Reading an antibody interface, edit by edit

The target is a carboxymuconolactone decarboxylase-like domain-containing protein from Burkholderiales, and the binder is an antibody Fv. All structures and binding effects here come from computation, not from measurement.

Target sequence: MKSDRYHAGISRLREIYGVVGENVIANLEEIAPDFAKYVAESFGDVYLREGLDLRARELSVVTALATLGSATPQLKVHLHGALSVGCTREEIVEIFMQLAFYAGVPVALNVLFAAKEVFRECDAVSQKATLDR

Starting design: VH: EVQLQESGPSLVKPSQTLSLTCSVTGDSVMYSIWSWIRKFPGNKLEYMGYIDFFGEIEYHPSLKSRISITRDTSKNQYYLQLNSVTTEDTATYYCARNIRYYWGQGTSVTVSS VL: DIVLTQSPATLSVTPGDSVSLSCRASQSVYAVLHWYQQKSHESPRLLIKYAKYRVSGIPSRFSGSGSGTDFTLSINSVETEDFGMYFCQQTDEFPFTFGGGTKLEIK

Structure prediction before any mutation:
Amino acid sequence: MKSDRYHAGISRLREIYGVVGENVIANLEEIAPDFAKYVAESFGDVYLREGLDLRARELSVVTALATLGSATPQLKVHLHGALSVGCTREEIVEIFMQLAFYAGVPVALNVLFAAKEVFRECDAVSQKATLDR
Amino acid sequence: EVQLQESGPSLVKPSQTLSLTCSVTGDSVMYSIWSWIRKFPGNKLEYMGYIDFFGEIEYHPSLKSRISITRDTSKNQYYLQLNSVTTEDTATYYCARNIRYYWGQGTSVTVSS
Amino acid sequence: DIVLTQSPATLSVTPGDSVSLSCRASQSVYAVLHWYQQKSHESPRLLIKYAKYRVSGIPSRFSGSGSGTDFTLSINSVETEDFGMYFCQQTDEFPFTFGGGTKLEIK
């Protein structure tokens, strides 16, 4: 009994965040199924639109989450998403340095260190390659 | 701009292993979802499988016993290995980036006894 | 596996004609269906994603519609550059599957 919008949303989340994106919705369904539906459908409604490319969308959302300061787990998910859609580590660092002018140096430091942790996680995953000795 | 290029042998004997490389420029194989797709004679397309951001893999059930998809982030490449090939594996092989569906140019592989 | 059946197999038209290509799924794929163009000696190019969303850079003469099991790619006023193969693909359920293709050729 899931909608076209729900299926499109799940598919779009998988394209950007892989299994992690799908699992967020699946885990949310266990505790808040109507909200899981809302999140998946709303995500597809916006992220399928061609008015802004995925790079710009992810840079915008990491900036918004960084400014909030209290959403670090979601910030890290979207930092992975930004990398997944083609943003560079350098671009992420630049945007967070820029953030100091508008949200203060302590906010910028917190999110730069969160980015550093995400970069370490990516590097750790890449070391598991079976072809790389 | 993202570019994908397949490379490998054009002729493989039955029962041997087919090994293909996808070289990626303009993006990192460390991120996103990277796929192998093949086009048989007669224009039939088959999605063979993918490796995602976390290194998780999905393989087409009919290939699961003989396929391997791996990546090397230091070379910015990912690989297809298909064991025990038969003439039914003759196809043009494509690498593809799943999110934007960027496709490589394709490499033609013939399996001939 | 979800089978996608494309019809017609071949469509012969004169430039300027408007055409519709059909893709039918063996079970609902909701709106998670995509359309590709492949010209001779080229790689496939994504035209329409998620049934109806035209990809940036694709001419407005291309449009998509449908959901569930029945999908249509429409081309208003076919141009000479449009001749080639067209494939549909579902990515709702793994394994992801493609249709057999429709060849659009000059009459």
């Amino acid at each position: 009994m899931k909608s076209d919008r729900y299926h499109a949303g799940i598919s779009r989340l998988r394209e950007i965040y892989g299994v992690v994106g799908e699992n967020v919705i699946a885990n949310l369904e266990e505790i808040a199924p109507d909200f899981a539906k809302y999140v998946a459908e709303s995500f597809g409604d916006v992220y399928l639109r061609e008015g802004l490319d995925l790079r710009a969308r992810e840079l915008s959302v990491v900036t918004a989450l960084a400014t909030l300061g209290s959403a670090t787990p979601q910030l890290k998910v979207h930092l992975h998403g930004a990398l997944s859609v083609g943003c560079t580590r350098e671009e992420i660092v630049e945007i967070f340095m820029q953030l100091a002018f508008y949200a203060g140096v302590p906010v910028a430091l917190n999110v730069l260190f969160a980015a550093k942790e995400v970069f370490r996680e990516c590097d750790a995953v890449s070391q598991k390659a079976t072809l790389d000795r | 701009e993202v570019q994908l290029q397949e490379s490998g042998p054009s002729l493989v004997k039955p029962s041997q292993t087919l090994s293909l490389t996808c070289s990626v420029t303009g993006d990192s194989v460390m991120y996103s979802i990277w796929s192998w797709i093949r086009k048989f004679p007669g224009n039939k397309l088959e999605y063979m499988g993918y490796i995602d951001f976390f290194g998780e893999i999905e393989y087409h059930p009919s290939l699961k016993s003989r396929i391997s998809i791996t990546r090397d982030t230091s070379k910015n490449q990912y690989y297809l290995q298909l064991n025990s090939v038969t003439t039914e594996d003759t196809a043009t092989y494509y690498c593809a980036r799943n999110i934007r569906y960027y496709w490589g140019q394709g490499t033609s592989v013939t399996v001939s006894s | 596996d979800i089978v996608l059946t494309q019809s017609p197999a071949t469509l012969s038209v004169t430039p300027g004609d408007s055409v519709s290509l059909s893709c039918r799924a063996s079970q609902s794929v909701y709106a998670v269906l995509h359309w590709y163009q492949q010209k001779s000696h080229e790689s496939p190019r994504l035209l329409i994603k998620y049934a109806k969303y035209r990809v940036s850079g694709i001419p407005s003469r291309f449009s998509g519609s449908g959901s569930g099991t029945d999908f249509t790619l429409s081309i208003n006023s076919v141009e000479t550059e449009d001749f080639g193969m067209y494939f549909c693909q579902q990515t709702d359920e793994f394994p992801f599957t493609f249709g057999g293709g429709t060849k659009l050729e000059i009459k």

Numbering runs sequentially along each chain. Binder residues are marked heavy or light; all others belong to the target. The design starts on a mostly helical surface. The light chain lies along the target helix carrying Asp4, His7, Ser11 and Glu15, and reaches Leu48 and Glu50. The heavy chain also meets Glu15, along with His80, Leu83, Ser84, Arg89 and Cys122. Each round edits the parent, meaning the best design so far.

1. Are heavy S32G and F54L expected to increase affinity for the target? Yes, an increase is expected, and both edits carry forward. In CDR-H1, heavy Gly32 grazes target Ser84 as the serine did. In CDR-H2, heavy Phe54 packed on target Val20, whereas leucine only brushes Val19, Val20 and Val125. Light Val32 also gains packing on Ser11. Less bulk may let the Fv settle better, but this round cannot separate the edits.

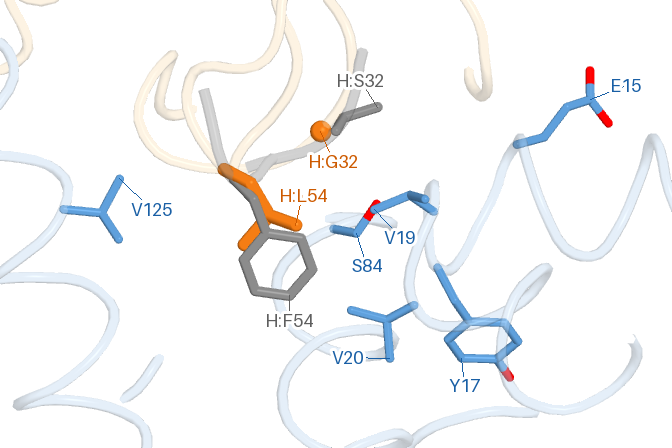
Heavy F54L and S32G near target Val19, Val20, Ser84 and Val125, with old side chains gray, new ones orange and target residues blue. Here and below, any dashes link polar atoms that lie close in one sampled model; the text follows the consensus of the predictions, so the two can differ.

2. A quick check on light Y30W, Y53R and S56T: gain, loss or wash? A predicted wash, so the parent stays. In CDR-L1, light Trp30 keeps the tyrosine's packing on target Asp4 and His7, reaches Lys2 and Ser3, and hydrogen-bonds to His7. In CDR-L2, light Arg53 still rests on Leu48, and light Thr56 adds a side-chain hydrogen bond to Glu50. Lost packing, including light Tyr50 on Glu15, may offset these additions.

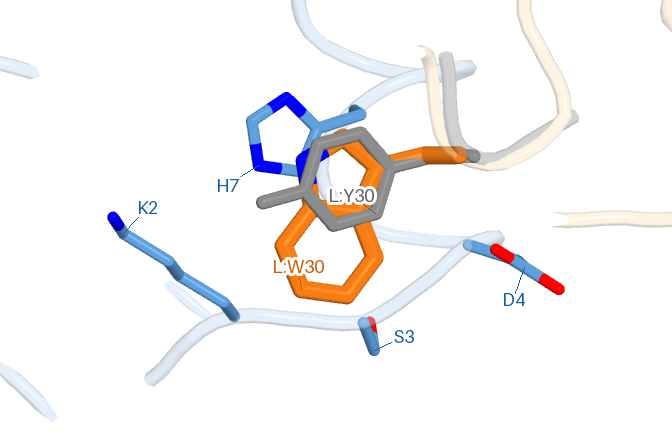
Light Y30W beside target Lys2, Ser3, Asp4 and His7.

3. Does the binder bind better with heavy I33Q? Yes, it is predicted to, and this becomes the parent. Heavy Ile33, in CDR-H1, only skimmed target Arg14 and Glu15; glutamine skims these and Gly18. An amide plausibly suits these charged neighbors better than a hydrocarbon does, though no new hydrogen bond appears.

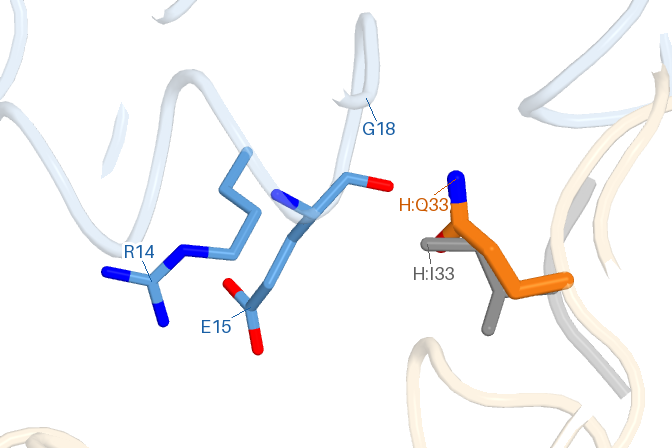
Heavy I33Q beside target Arg14, Glu15 and Gly18.

4. Might heavy M30E and F53Q make this a weaker binder? Not weaker, just equivalent in the prediction, and neither is kept. In CDR-H1, heavy Met30 packed on target Cys122 and Ser126. Glutamate trades that for a salt bridge to Arg89 and a hydrogen bond to Ser126, but sits near the like-charged Asp123, so gains and costs may cancel. In CDR-H2, heavy Gln53 touches the target as lightly as the phenylalanine did.

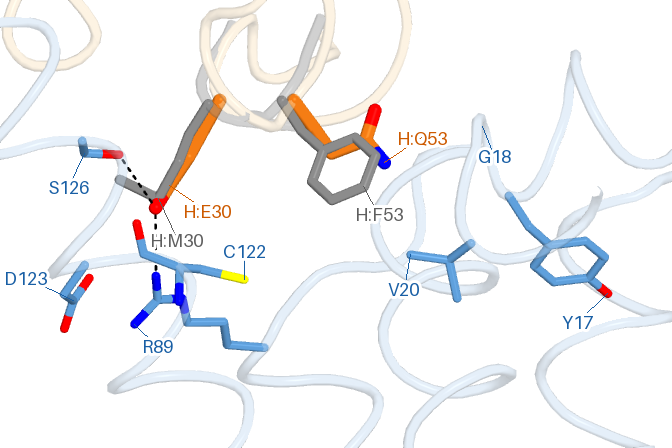
Heavy M30E and F53Q among target Tyr17, Gly18, Val20, Arg89, Cys122, Asp123 and Ser126.

5. Does heavy I99K, with light A31D and D92Y, leave affinity intact? No, predicted affinity drops sharply, and the parent stands. The variant cannot be placed reliably, so only the old contacts offer clues. Heavy Ile99, in CDR-H3, packed on target Glu15 and Leu54; light Ala31 sat against Asp4; and light Asp92, in CDR-L3, hydrogen-bonded to His7. Burying a lysine, pairing two acids or losing that bond could each be costly.

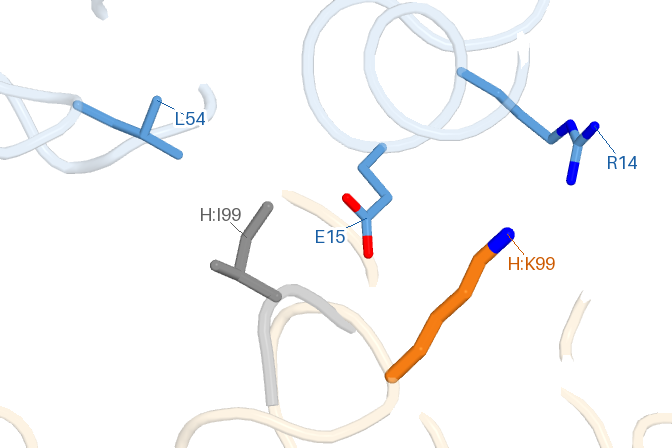
Heavy I99K, laid onto the parent's pose, with target Arg14, Glu15 and Leu54.

6. Would you expect light Y30S to help the binder engage the target? No, it is predicted to hinder engagement and is dropped. Light Ser30 still meets target Asp4 and His7, but neighboring light Ala31 loses its packing on Asp4. Heavy Arg100 gains contact with Gly86, evidently too little to compensate. A broad ring probably covers this end of the helix better than a small hydroxyl does.

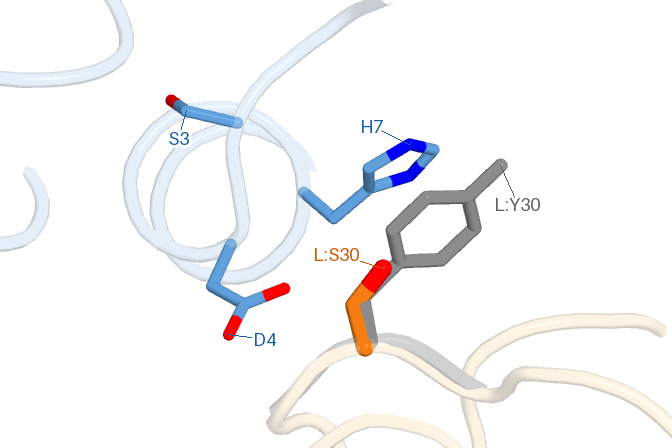
Light Y30S beside target Ser3, Asp4 and His7.

7. Is light Y50W expected to raise affinity? No; a decrease is expected, so tyrosine stays. In CDR-L2, light Tyr50 packs on target Ala8, Ser11, Glu15 and Leu48, and hydrogen-bonds to Ser11 and Glu15. Tryptophan keeps much of this and reaches Arg12, but loses Glu15 entirely. The likely missing piece is the tyrosine hydroxyl, a good donor to a carboxylate.

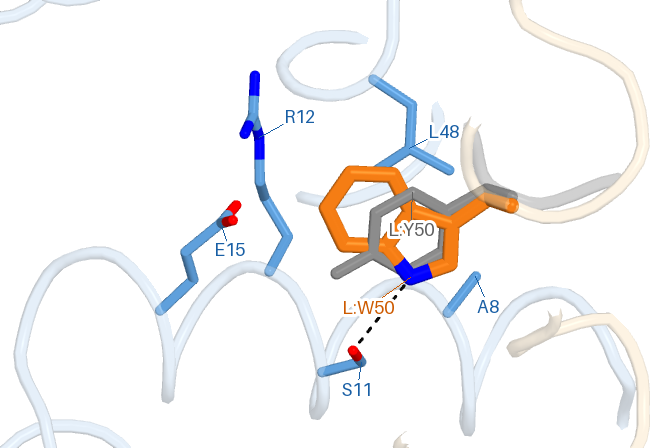
Light Y50W among target Ala8, Ser11, Arg12, Glu15 and Leu48.

8. Heavy Y31G with light Y50P: gain, loss or wash? A large predicted loss, and both are discarded. In CDR-H1, heavy Tyr31 packed on target Leu83 and Cys122 and hydrogen-bonded to Arg89; glycine merely grazes Leu83 and Ser84. Light Pro50 retains only Leu48. The pose shifts, and heavy Ile99 leaves Leu54. Each chain seems to lose an anchor, though the blame cannot be apportioned.

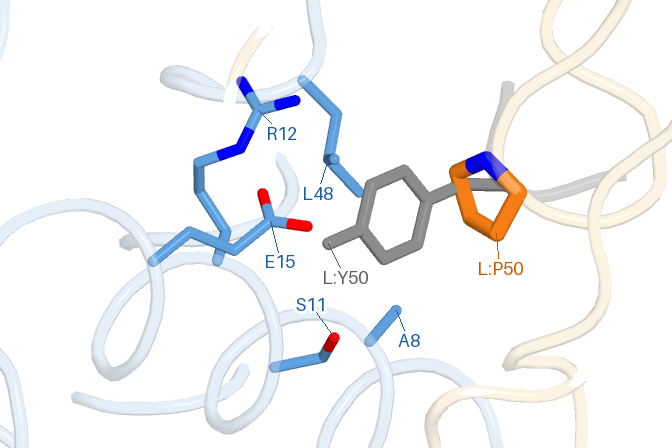
Light Y50P with target Ala8, Ser11, Arg12, Glu15 and Leu48.

9. Does the binder bind better with light A31N? No, worse by prediction, so alanine remains. Both side chains pack on target Asp4 from CDR-L1, and the contacts do not explain the difference. The spot may simply favor a small residue.

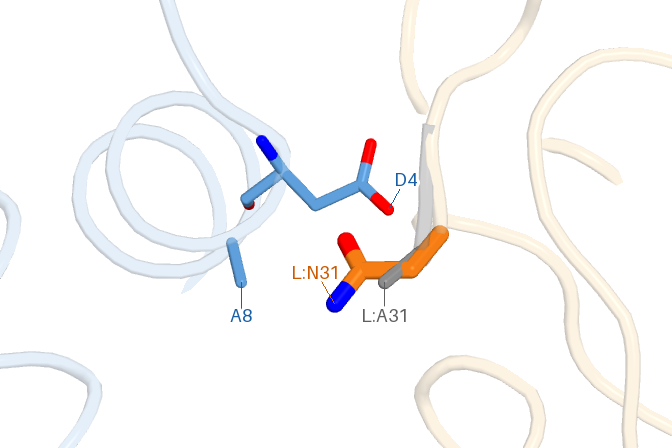
Light A31N beside target Asp4 and Ala8.

10. Could heavy G32S weaken the binder? Binding is predicted to be equivalent, and the parent keeps glycine. The restored serine packs on target Ser84, which glycine only grazed. Since this reversal makes little difference, F54L probably supplied the gain in round 1, although the background now includes heavy Gln33.

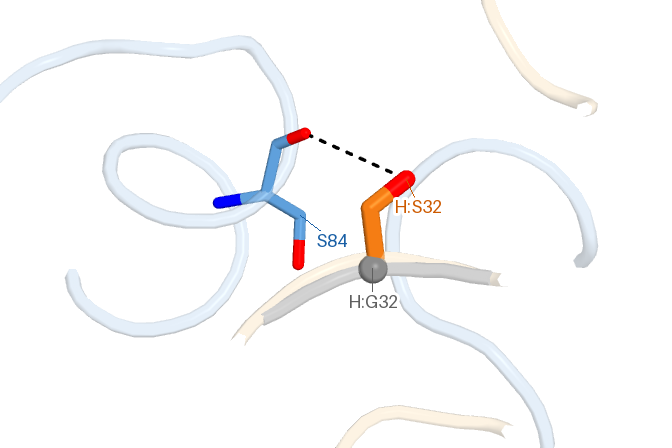
Heavy G32S beside target Ser84.

11. Does light S56N leave affinity intact? Yes, predicted affinity holds without improving, so the parent is unchanged. Asparagine adds packing on Glu50, in a target loop, and keeps the serine's hydrogen bond to it. That bond comes from the binder's backbone, which may be why the side chain matters little.

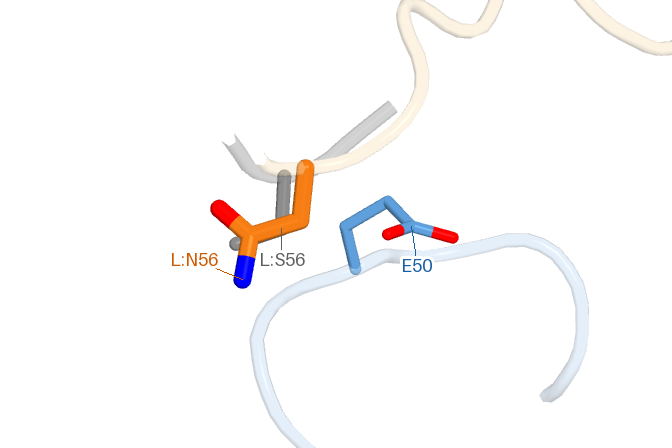
Light S56N beside target Glu50.

12. Would you expect light S56T and F96R to help engagement? No, modelled engagement seems unaffected, and neither is adopted. Light Thr56 again adds a side-chain hydrogen bond to target Glu50. At light position 96, in CDR-L3, neither phenylalanine nor arginine makes steady contact. New contacts elsewhere, such as heavy Phe53 on His80, bring no net benefit.

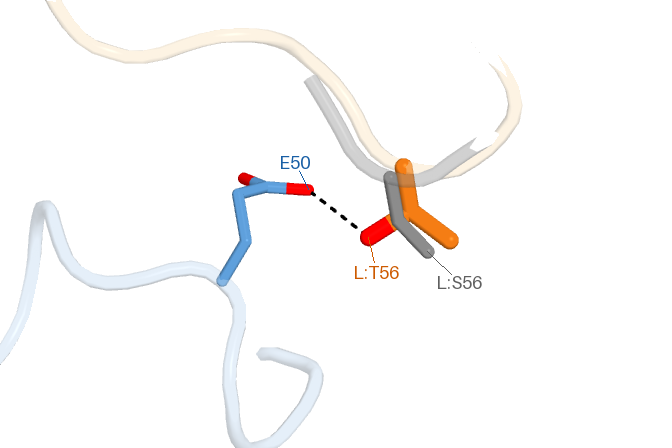
Light S56T beside target Glu50.

13. Is heavy I99H, with light Y53W and S56Y, expected to increase affinity? No; a large decrease is expected, and the parent stays. Heavy His99 loses the isoleucine's packing on target Glu15 and Leu54. Light Trp53 keeps Leu48 and adds Arg49, while light Tyr56 keeps the backbone bond to Glu50. Heavy position 99 is thus the main suspect, though it never changes alone.

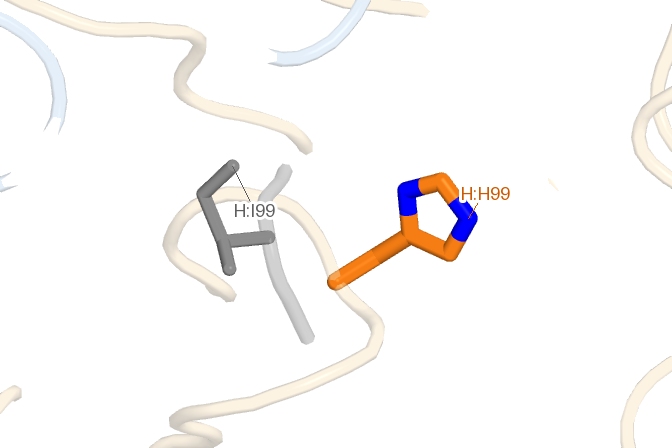
Heavy I99H, with the old binder laid onto the new pose and no target residue near enough to draw.

14. What of heavy D52F and F53Q with light F96W: gain, loss or wash? A predicted gain, and all three are kept. In CDR-H2, heavy Asp52 had no steady contact, whereas phenylalanine packs on target Tyr17 and Gly18. Heavy Gln53 replaces a glancing ring with hydrogen bonds to the His80 side chain and the backbones of His80 and Ser84. Heavy Leu54 now packs on His80, and light Trp96 brushes Arg14. Glutamine made no such bonds in round 4, so its new neighbor may help position it, but no edit can claim sole credit.

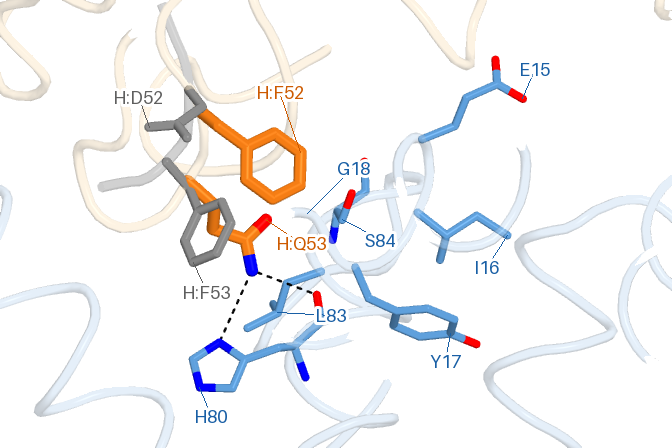
Heavy F53Q and D52F beside target Glu15, Ile16, Tyr17, Gly18, His80, Leu83 and Ser84.

The design from round 14 is the best overall, predicted to bind far better than the start, with a confidently modelled interface. It carries heavy S32G, I33Q, D52F, F53Q and F54L, and light F96W.

Final design: VH: EVQLQESGPSLVKPSQTLSLTCSVTGDSVMYGQWSWIRKFPGNKLEYMGYIFQLGEIEYHPSLKSRISITRDTSKNQYYLQLNSVTTEDTATYYCARNIRYYWGQGTSVTVSS VL: DIVLTQSPATLSVTPGDSVSLSCRASQSVYAVLHWYQQKSHESPRLLIKYAKYRVSGIPSRFSGSGSGTDFTLSINSVETEDFGMYFCQQTDEFPWTFGGGTKLEIK

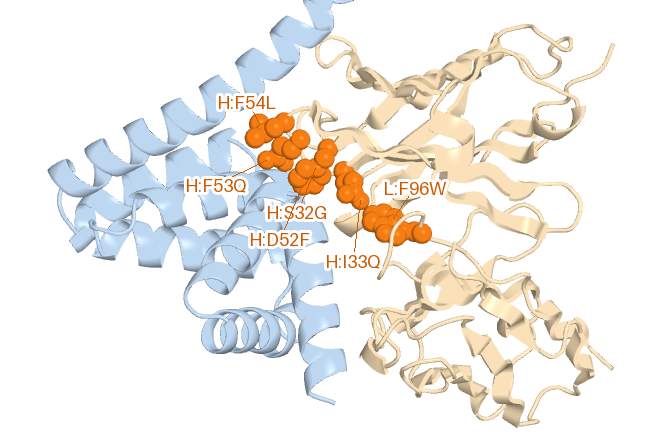
The final complex, target pale blue and binder pale orange, with side chains that differ from the start as orange spheres.

So what does this target want? Along its first helix, the predictions favor an aromatic at light 30 over Asp4 and His7, a small alanine at light 31, and tyrosine at light 50 bonding to Ser11 and Glu15. In the heavy chain, they favor glutamine at 33 and probably leucine at 54, with Phe52 on Tyr17 and Gly18 paired with Gln53 bonding to His80 and Ser84. Heavy Tyr31, against Leu83 and Arg89, and the hydrophobic heavy Ile99, against Glu15 and Leu54, look worth preserving, though that evidence comes from combined edits.

The predictions disfavor serine at light 30, asparagine at light 31, tryptophan at light 50, and the combinations that remove the tyrosine anchors or put a polar side chain at heavy 99. Heavy 32 and light 56 tolerate modest changes, but extra contacts there bring no predicted gain.